# Reading a nanobody's interface with a ubiquitin-like protein

The starting design is a nanobody modelled against ubiquitin-like small modifier protein 1 from Candidatus Binatus sp. Its second binding loop, CDR2, lies along a target helix and the loop leading into it.

Target sequence: MSIAMVFHLPSALRRFAGDNEVVEMGLALDVRMTISDAFVMLGGDYPAIRQRVLDDQNNIRRHVNVFVNGENVRFMQGGQTQVSNDSEVWIYPALSGG

Starting nanobody: QVQLQESGGGLVQAGGSLRVSCAASGRTISDFVMAWFRQAPGKEREFLAAMFPLGSTDYGDSVRGRFTISRDYAKNSVDLQLDGLRPEDTAVYYCAAVDPLQGKSVKDGKAYWGQGTQVTVSS

This is the structural model for those sequences.
Amino acid sequence: MSIAMVFHLPSALRRFAGDNEVVEMGLALDVRMTISDAFVMLGGDYPAIRQRVLDDQNNIRRHVNVFVNGENVRFMQGGQTQVSNDSEVWIYPALSGG
Amino acid sequence: QVQLQESGGGLVQAGGSLRVSCAASGRTISDFVMAWFRQAPGKEREFLAAMFPLGSTDYGDSVRGRFTISRDYAKNSVDLQLDGLRPEDTAVYYCAAVDPLQGKSVKDGKAYWGQGTQVTVSS
Repeated sequence: MSIAMVFHLPSALRRFAGDNEVVEMGLALDVRMTISDAFVMLGGDYPAIRQRVLDDQNNIRRHVNVFVNGENVRFMQGGQTQVSNDSEVWIYPALSGG
Repeated sequence: QVQLQESGGGLVQAGGSLRVSCAASGRTISDFVMAWFRQAPGKEREFLAAMFPLGSTDYGDSVRGRFTISRDYAKNSVDLQLDGLRPEDTAVYYCAAVDPLQGKSVKDGKAYWGQGTQVTVSS
């Protein structure tokens, strides 16, 4: 059984992931990557989610909040915050106030 | 489809350096997680280094600080600089590419592999 990075989606994004509240992503490798790269990888299956989280320069959009293991990445290394296959990611875009 | 060809292997004395290269064709390397592995006879394949699409990197513990992964978009290649080589680094070095856009691989490490290049470190 592979360990997978878990992305918890706000209601506004679930329609782009088959109405799932949670999507999983992982490599067979035990490697670390930045959260920005994690969203690029996630965009392979869920391009609309990537587009709503990352801007055209692959930075996290200013009105999107991303938490990794309970901490907002803005108080860490931002888009350069390291994550792994067992990290939990929570997304709160500004449009997700519902 | 992407095809990978490793090169740059050879014989080097302990303490020396070598640069192995992985040339990709068919698709751009920025579409993939590019990784290097090695395998010595009688041993399991060992992860060495990975380069993610936006440039983040990670290394296996046995080579951290000695090996450096880099990429060259003009040549569509990913290189591994091997410094401080030891006889235990003797192995076939393999390049691999994992495509996140194929949709089937987020939990499964299906990869495209090169044929490998031999690195031999003499004492």

Residues are numbered sequentially along each chain, not by an antibody scheme. All structures are computed, and each effect on binding is a prediction drawn from the modelled interface, not a measurement.

In CDR2, F52, P53 and L54 cover a surface that includes target V31, M33, V40 and M41. Binder S56 hydrogen-bonds to target T34 and D37, and binder D58 forms a salt bridge with target R32. The other loops do less: binder V33 in CDR1 and P100 in CDR3 meet target M41, while binder L101 lies by target G44.

Each mutant is built on, and compared with, the best design so far, called the reference.

## CDR1, away from the contact surface

What does I29->V, which trims a CDR1 side chain by one carbon, do?

Result: The mutant is a better predicted binder and becomes the reference. Neither residue keeps in contact with the target, so the contacts do not explain the gain.

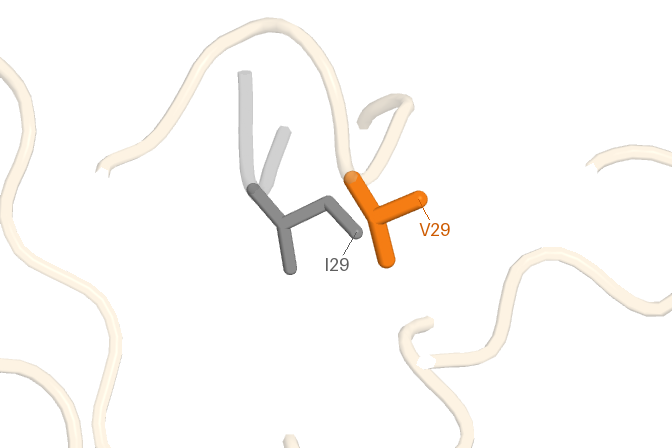
I29->V, with no target residue near enough to draw; close-ups show old side chains in gray, new ones in orange and target residues in blue. In every panel, a dashed line is a polar contact in that particular model; the description keeps to bonds found in a majority of the models.

## CDR3 and the end of the target helix

How do L101->R and G103->V fare together in CDR3?

Result: Predicted affinity is much lower. Binder L101 only grazes target G43 and G44 in the reference, and G103 has no steady partner. The mutant cannot be placed reliably on the target, leaving no new contacts to interpret.

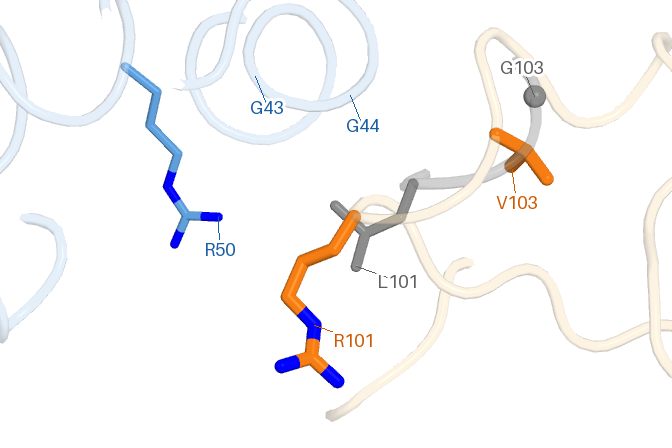
G103->V and L101->R beside target G43, G44 and R50.

What if G103->V comes with V106->P and A111->I?

Result: The modelled interaction gets weaker. Binder V103 and I111 pick up faint contacts with target E24 and A28, respectively, but the nanobody settles differently. Binder F47 leaves target L29, and S56 loses target M33 and its hydrogen bond to the target T34 backbone. These losses may outweigh the gains.

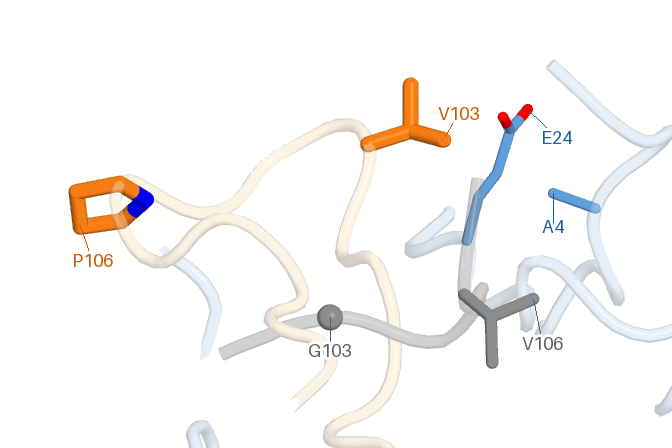
G103->V and V106->P near target A4 and E24, with the old binder overlaid on the new pose.

What follows from combining P53->L in CDR2 with K104->V and S105->T in CDR3?

Result: This is a poorer predicted binder. Where binder K104 skims target D45, valine rests against target M25 and M41, and binder L53 adds a backbone hydrogen bond to target D37. Yet the nanobody again moves, with the same losses at F47 and S56. New local contacts can come with costs elsewhere.

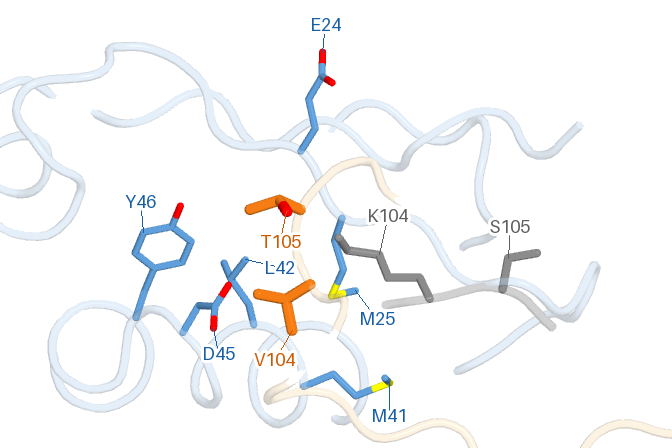
K104->V and S105->T near target M25, M41 and D45, with the old binder overlaid on the new pose.

What does G103->V do alone?

Result: It is predicted to weaken binding greatly, and no dependable bound arrangement emerges. The glycine has no steady target contact to lose. Valine restricts backbone shape more than glycine does, which CDR3 may tolerate poorly in this particular sequence.

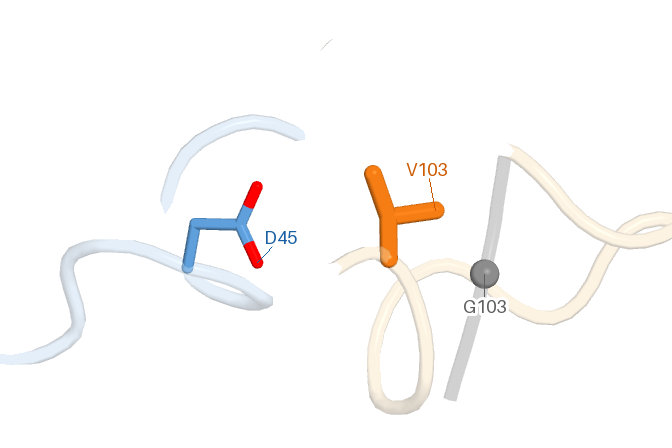
G103->V beside target D45.

How does the design respond to V33->A, L101->R and K104->T?

Result: Predicted affinity is higher, and all three mutations join V29 in the reference. Binder A33 still meets target M41, and R101 lightly brushes target G44. The clearest change is at binder 104: lysine hardly reaches target D45, whereas threonine hydrogen-bonds to it through both backbone and side chain and nestles against target M25 and L42. Threonine's hydroxyl and methyl groups plausibly suit this mixed polar and oily site, though its contribution is not isolated.

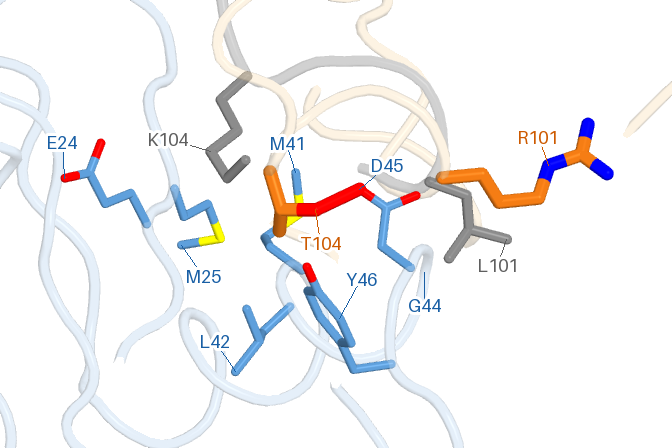
K104->T and L101->R near target M25, L42, G44 and D45, with the old binder overlaid on the new pose.

## CDR2 and CDR3 around target D37 and D45

What happens with P53->L and G103->V on this reference?

Result: The modelled interaction gets much weaker. Binder V103 reaches target M25 and L27 and makes a main-chain hydrogen bond with target G26. However, binder positions 52 and 53 both lose target M41, and S56 loses target M33. A disturbed CDR2 may cost more than CDR3 gains.

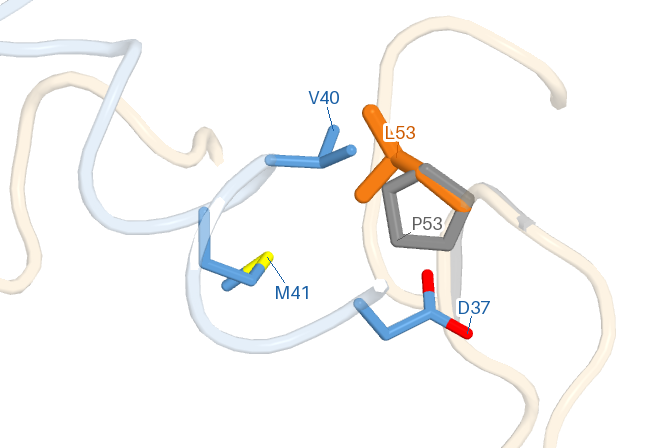
P53->L beside target D37, V40 and M41.

What about L54->R, S56->I and G103->Q?

Result: The mutant is a far poorer predicted binder, with no trustworthy placement. In the reference, binder L54 fits against target S36, D37, V40 and N58, while S56 hydrogen-bonds to target T34 and D37. Arginine brings a long, charged chain and isoleucine removes a hydroxyl. Either could disrupt the fit, as could the glutamine in CDR3.

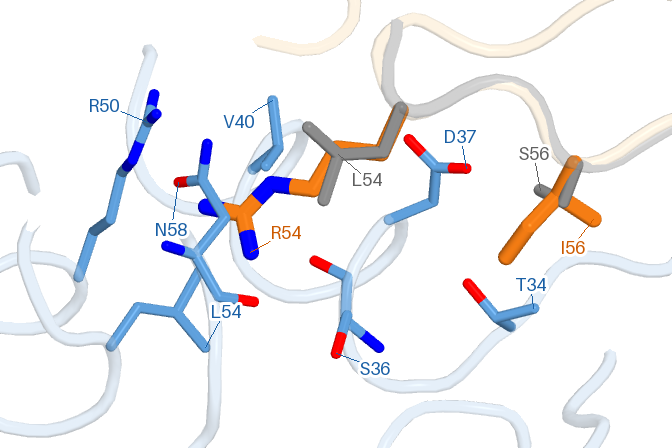
L54->R and S56->I near target T34, D37, V40 and N58, with the mutant overlaid on the earlier pose.

How do A50->G and S56->D, both in CDR2, compare with the reference?

Result: Predicted affinity is much lower, and the bound arrangement is uncertain. Binder A50 has only a glancing contact with target V31 to give up. Aspartate at 56 would replace a hydrogen-bond donor with a negative charge beside target D37, so repulsion is a reasonable suspect.

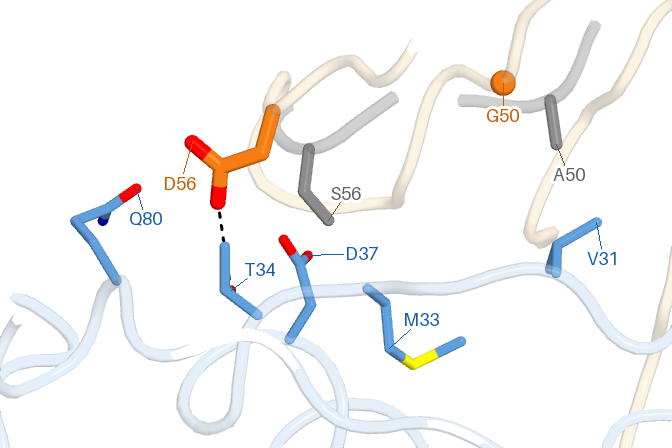
S56->D and A50->G near target V31, M33, T34 and D37.

Where do P53->L, G103->A and T104->V lead?

Result: They are predicted to weaken binding sharply. Valine resembles threonine in shape and keeps binder 104 against target M25 and L42, but the hydrogen bonds to target D45 disappear. CDR2 also loses contacts with target M33 and M41 and its bond to the target T34 backbone. A new salt bridge from binder K107 to target E24 apparently cannot compensate.

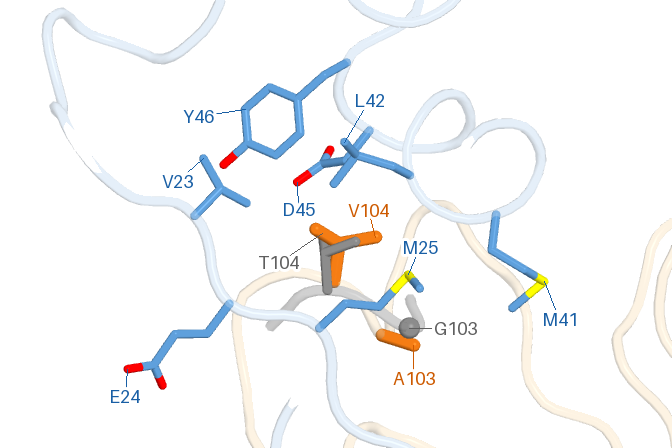
T104->V and G103->A near target E24, M25, L42, D45 and Y46.

What is the effect of V106->P by itself?

Result: Predicted affinity is about the same, and the reference stays. Neither residue engages the target steadily, and CDR3 seems to accommodate proline's constrained backbone here.

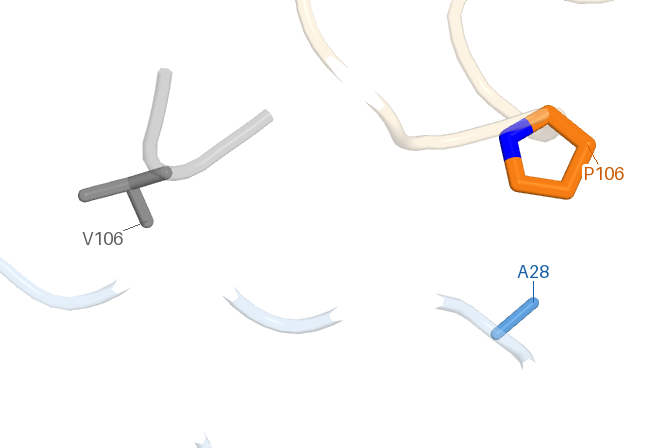
V106->P near target A28, with the old binder overlaid on the new pose.

How does the pair S56->I and T104->M fare?

Result: This is a much poorer predicted binder, whose position on the target is unresolved. Each mutation replaces a small hydroxyl-bearing residue with a larger hydrophobic one. Losing side-chain hydrogen bonds to target D37 and D45 together is a likely cause, although the effects cannot be separated.

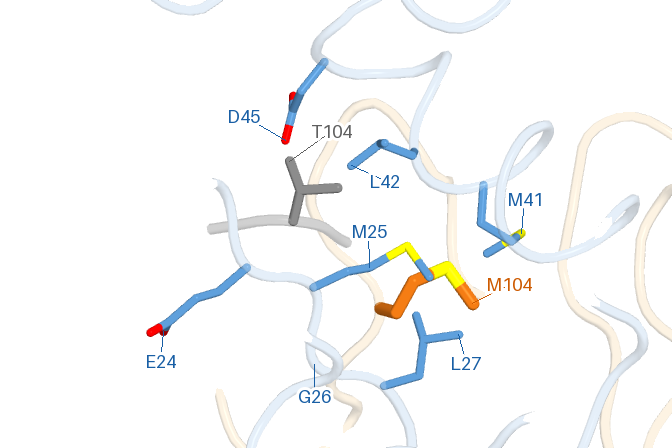
T104->M near target M25, L42 and D45, with the mutant overlaid on the earlier pose.

## The loops around target V40 and M41

What does a longer CDR1 side chain, A33->M, bring?

Result: The modelled interaction is essentially unchanged, so alanine stays. Methionine keeps the contact with target M41 and extends to target L29, but covering more surface brings no predicted benefit.

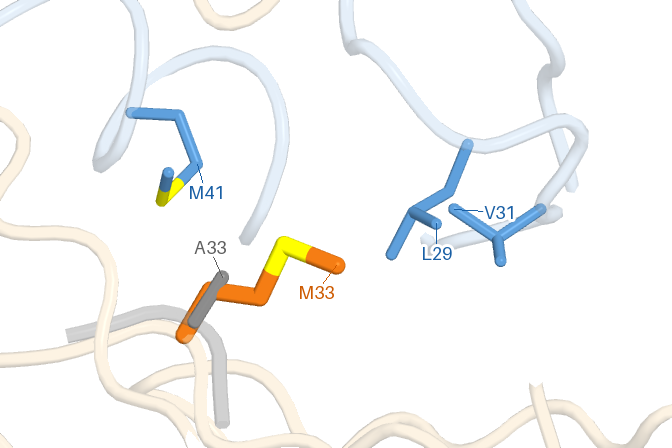
A33->M beside target L29, V31 and M41.

What comes of L54->Y, V98->N and Q102->I?

Result: Predicted affinity is far lower, and no reliable complex emerges. In the reference, binder V98 and Q102 only skim target M41 and D45, respectively, while L54 sits closely against the helix. A bulky tyrosine may not fit there, but the CDR3 mutations could also be responsible.

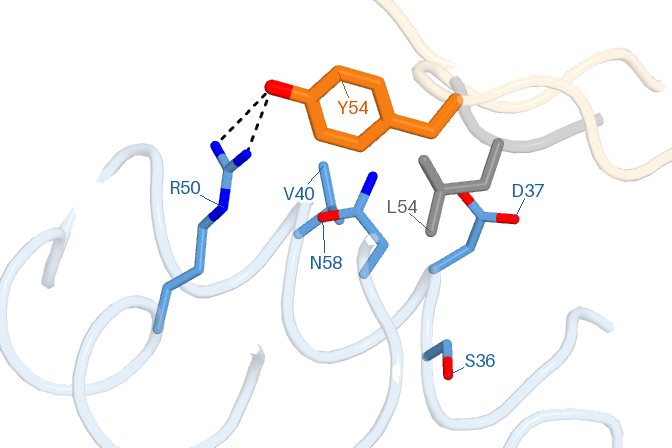
L54->Y near target S36, D37, V40, R50 and N58.

How does adding a hydroxyl to CDR1 through F32->Y affect the design?

Result: The mutant is a comparable predicted binder and is not carried forward. Neither ring has a lasting target contact, so the hydroxyl has no evident partner across the interface.

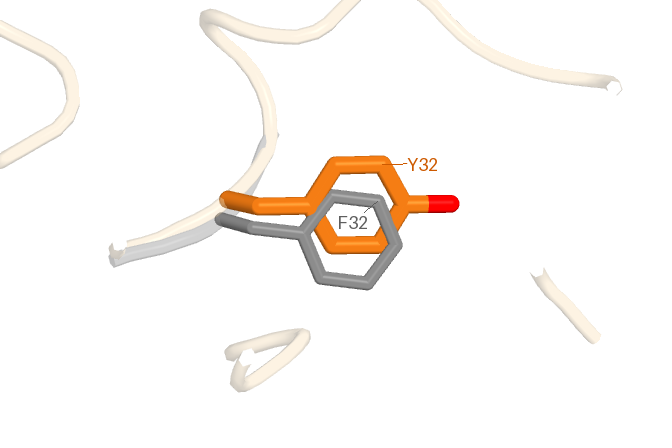
F32->Y, with no target residue near enough to draw.

What does P53->L do without accompanying mutations?

Result: It is predicted to weaken binding. Proline touches both target V40 and M41. Leucine keeps the former and gains a backbone hydrogen bond to target D37, but loses the methionine. Proline's fit, or the shape it gives CDR2, appears to be worth more than that bond, consistent with every mutant carrying L53.

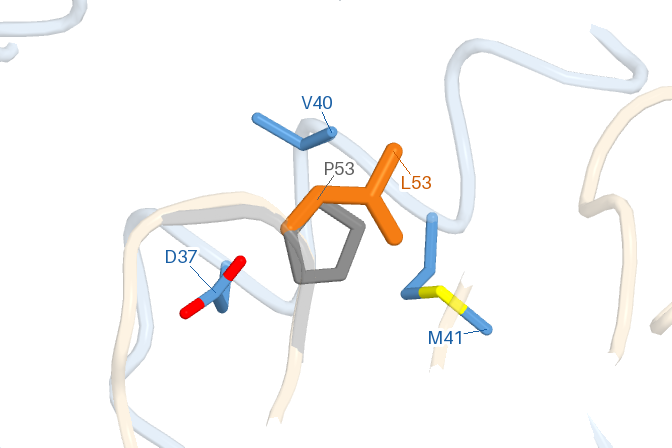
P53->L with target D37, V40 and M41.

## CDR3 beside target M25 and G26

What happens when V98->I, R101->L and G103->V are combined?

Result: Predicted affinity hardly changes, and the reference is kept. Binder I98, like valine, just brushes target M41, and L101 sits more closely on target G44 than arginine does. Binder V103 trades glycine's faint contact with target D45 for packing against target M25 and L27. The contacts do not explain why this yields no net gain.

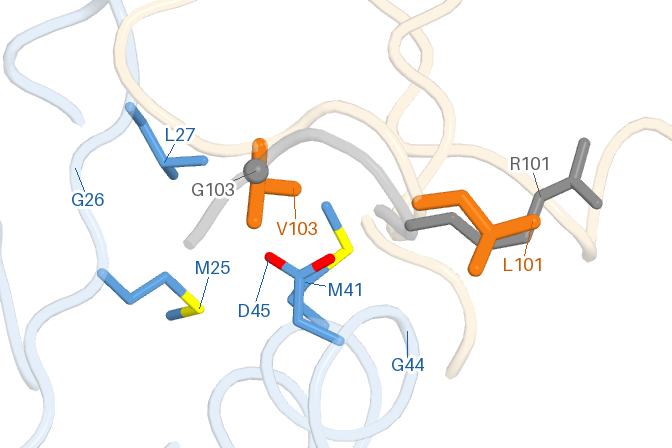
G103->V and R101->L near target M25, G26, L27 and G44.

And how does G103->V fare when paired with V106->P?

Result: The modelled interaction gets stronger, and both mutations enter the reference. Binder V103 lies against target M25 and forms a main-chain hydrogen bond with target G26, while binder T104 gains target V23 and Y46. Binder P106 still has no steady partner. Because V106->P alone is neutral, the gain seems to need V103, perhaps with proline helping to shape the loop. The same pair is part of a poorer predicted binder earlier, alongside I111 and without A33, R101 and T104, so context appears to matter.

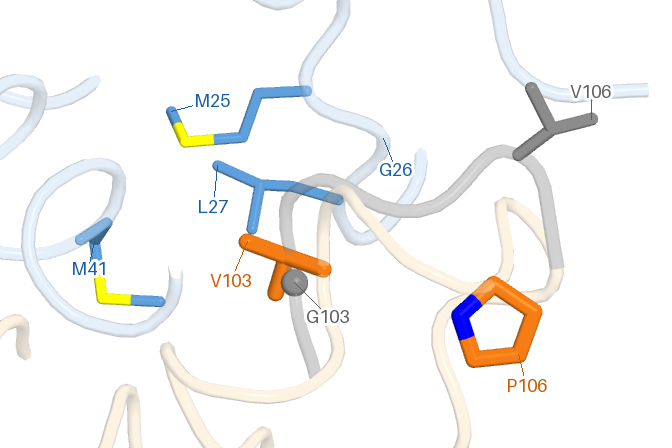
G103->V and V106->P near target M25, G26, L27 and M41.

## The whole interface

This reference is the best design overall and a far better predicted binder than the start, with a confidently modelled interface. It carries I29->V, V33->A, L101->R, G103->V, K104->T and V106->P.

Final nanobody: QVQLQESGGGLVQAGGSLRVSCAASGRTVSDFAMAWFRQAPGKEREFLAAMFPLGSTDYGDSVRGRFTISRDYAKNSVDLQLDGLRPEDTAVYYCAAVDPRQVTSPKDGKAYWGQGTQVTVSS

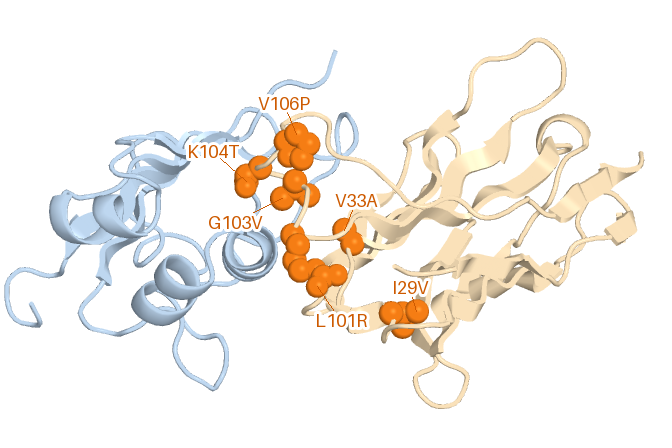
The final complex, with the target in pale blue, the binder in pale orange and side chains that differ from the start as orange spheres.

The predictions favor keeping CDR2 as it starts: aromatic F52 over target V31, M33 and M41, proline at 53 against target V40 and M41, and leucine at 54 along the helix. They also favor a small hydrogen-bond donor at binder 56 for target T34 and D37. Binder D58 keeps its salt bridge with target R32, although no mutant tests it.

In CDR3, they favor threonine at 104, which can hydrogen-bond to target D45 while touching target V23, M25 and Y46. Valine at binder 103 suits the surface at target M25 and G26, but comes with a gain only when T104, P106 and an intact CDR2 are present. A small residue is enough at binder 33, and valine is preferred to isoleucine at 29 for reasons the contacts do not reveal.

The predictions argue against leucine at binder 53. With less certainty, since the evidence comes from combined mutations, they also disfavor arginine or tyrosine at 54, isoleucine or aspartate at 56, and purely hydrophobic residues at 104. Overall, they favor extending CDR3's contacts only when CDR2 stays seated on the helix.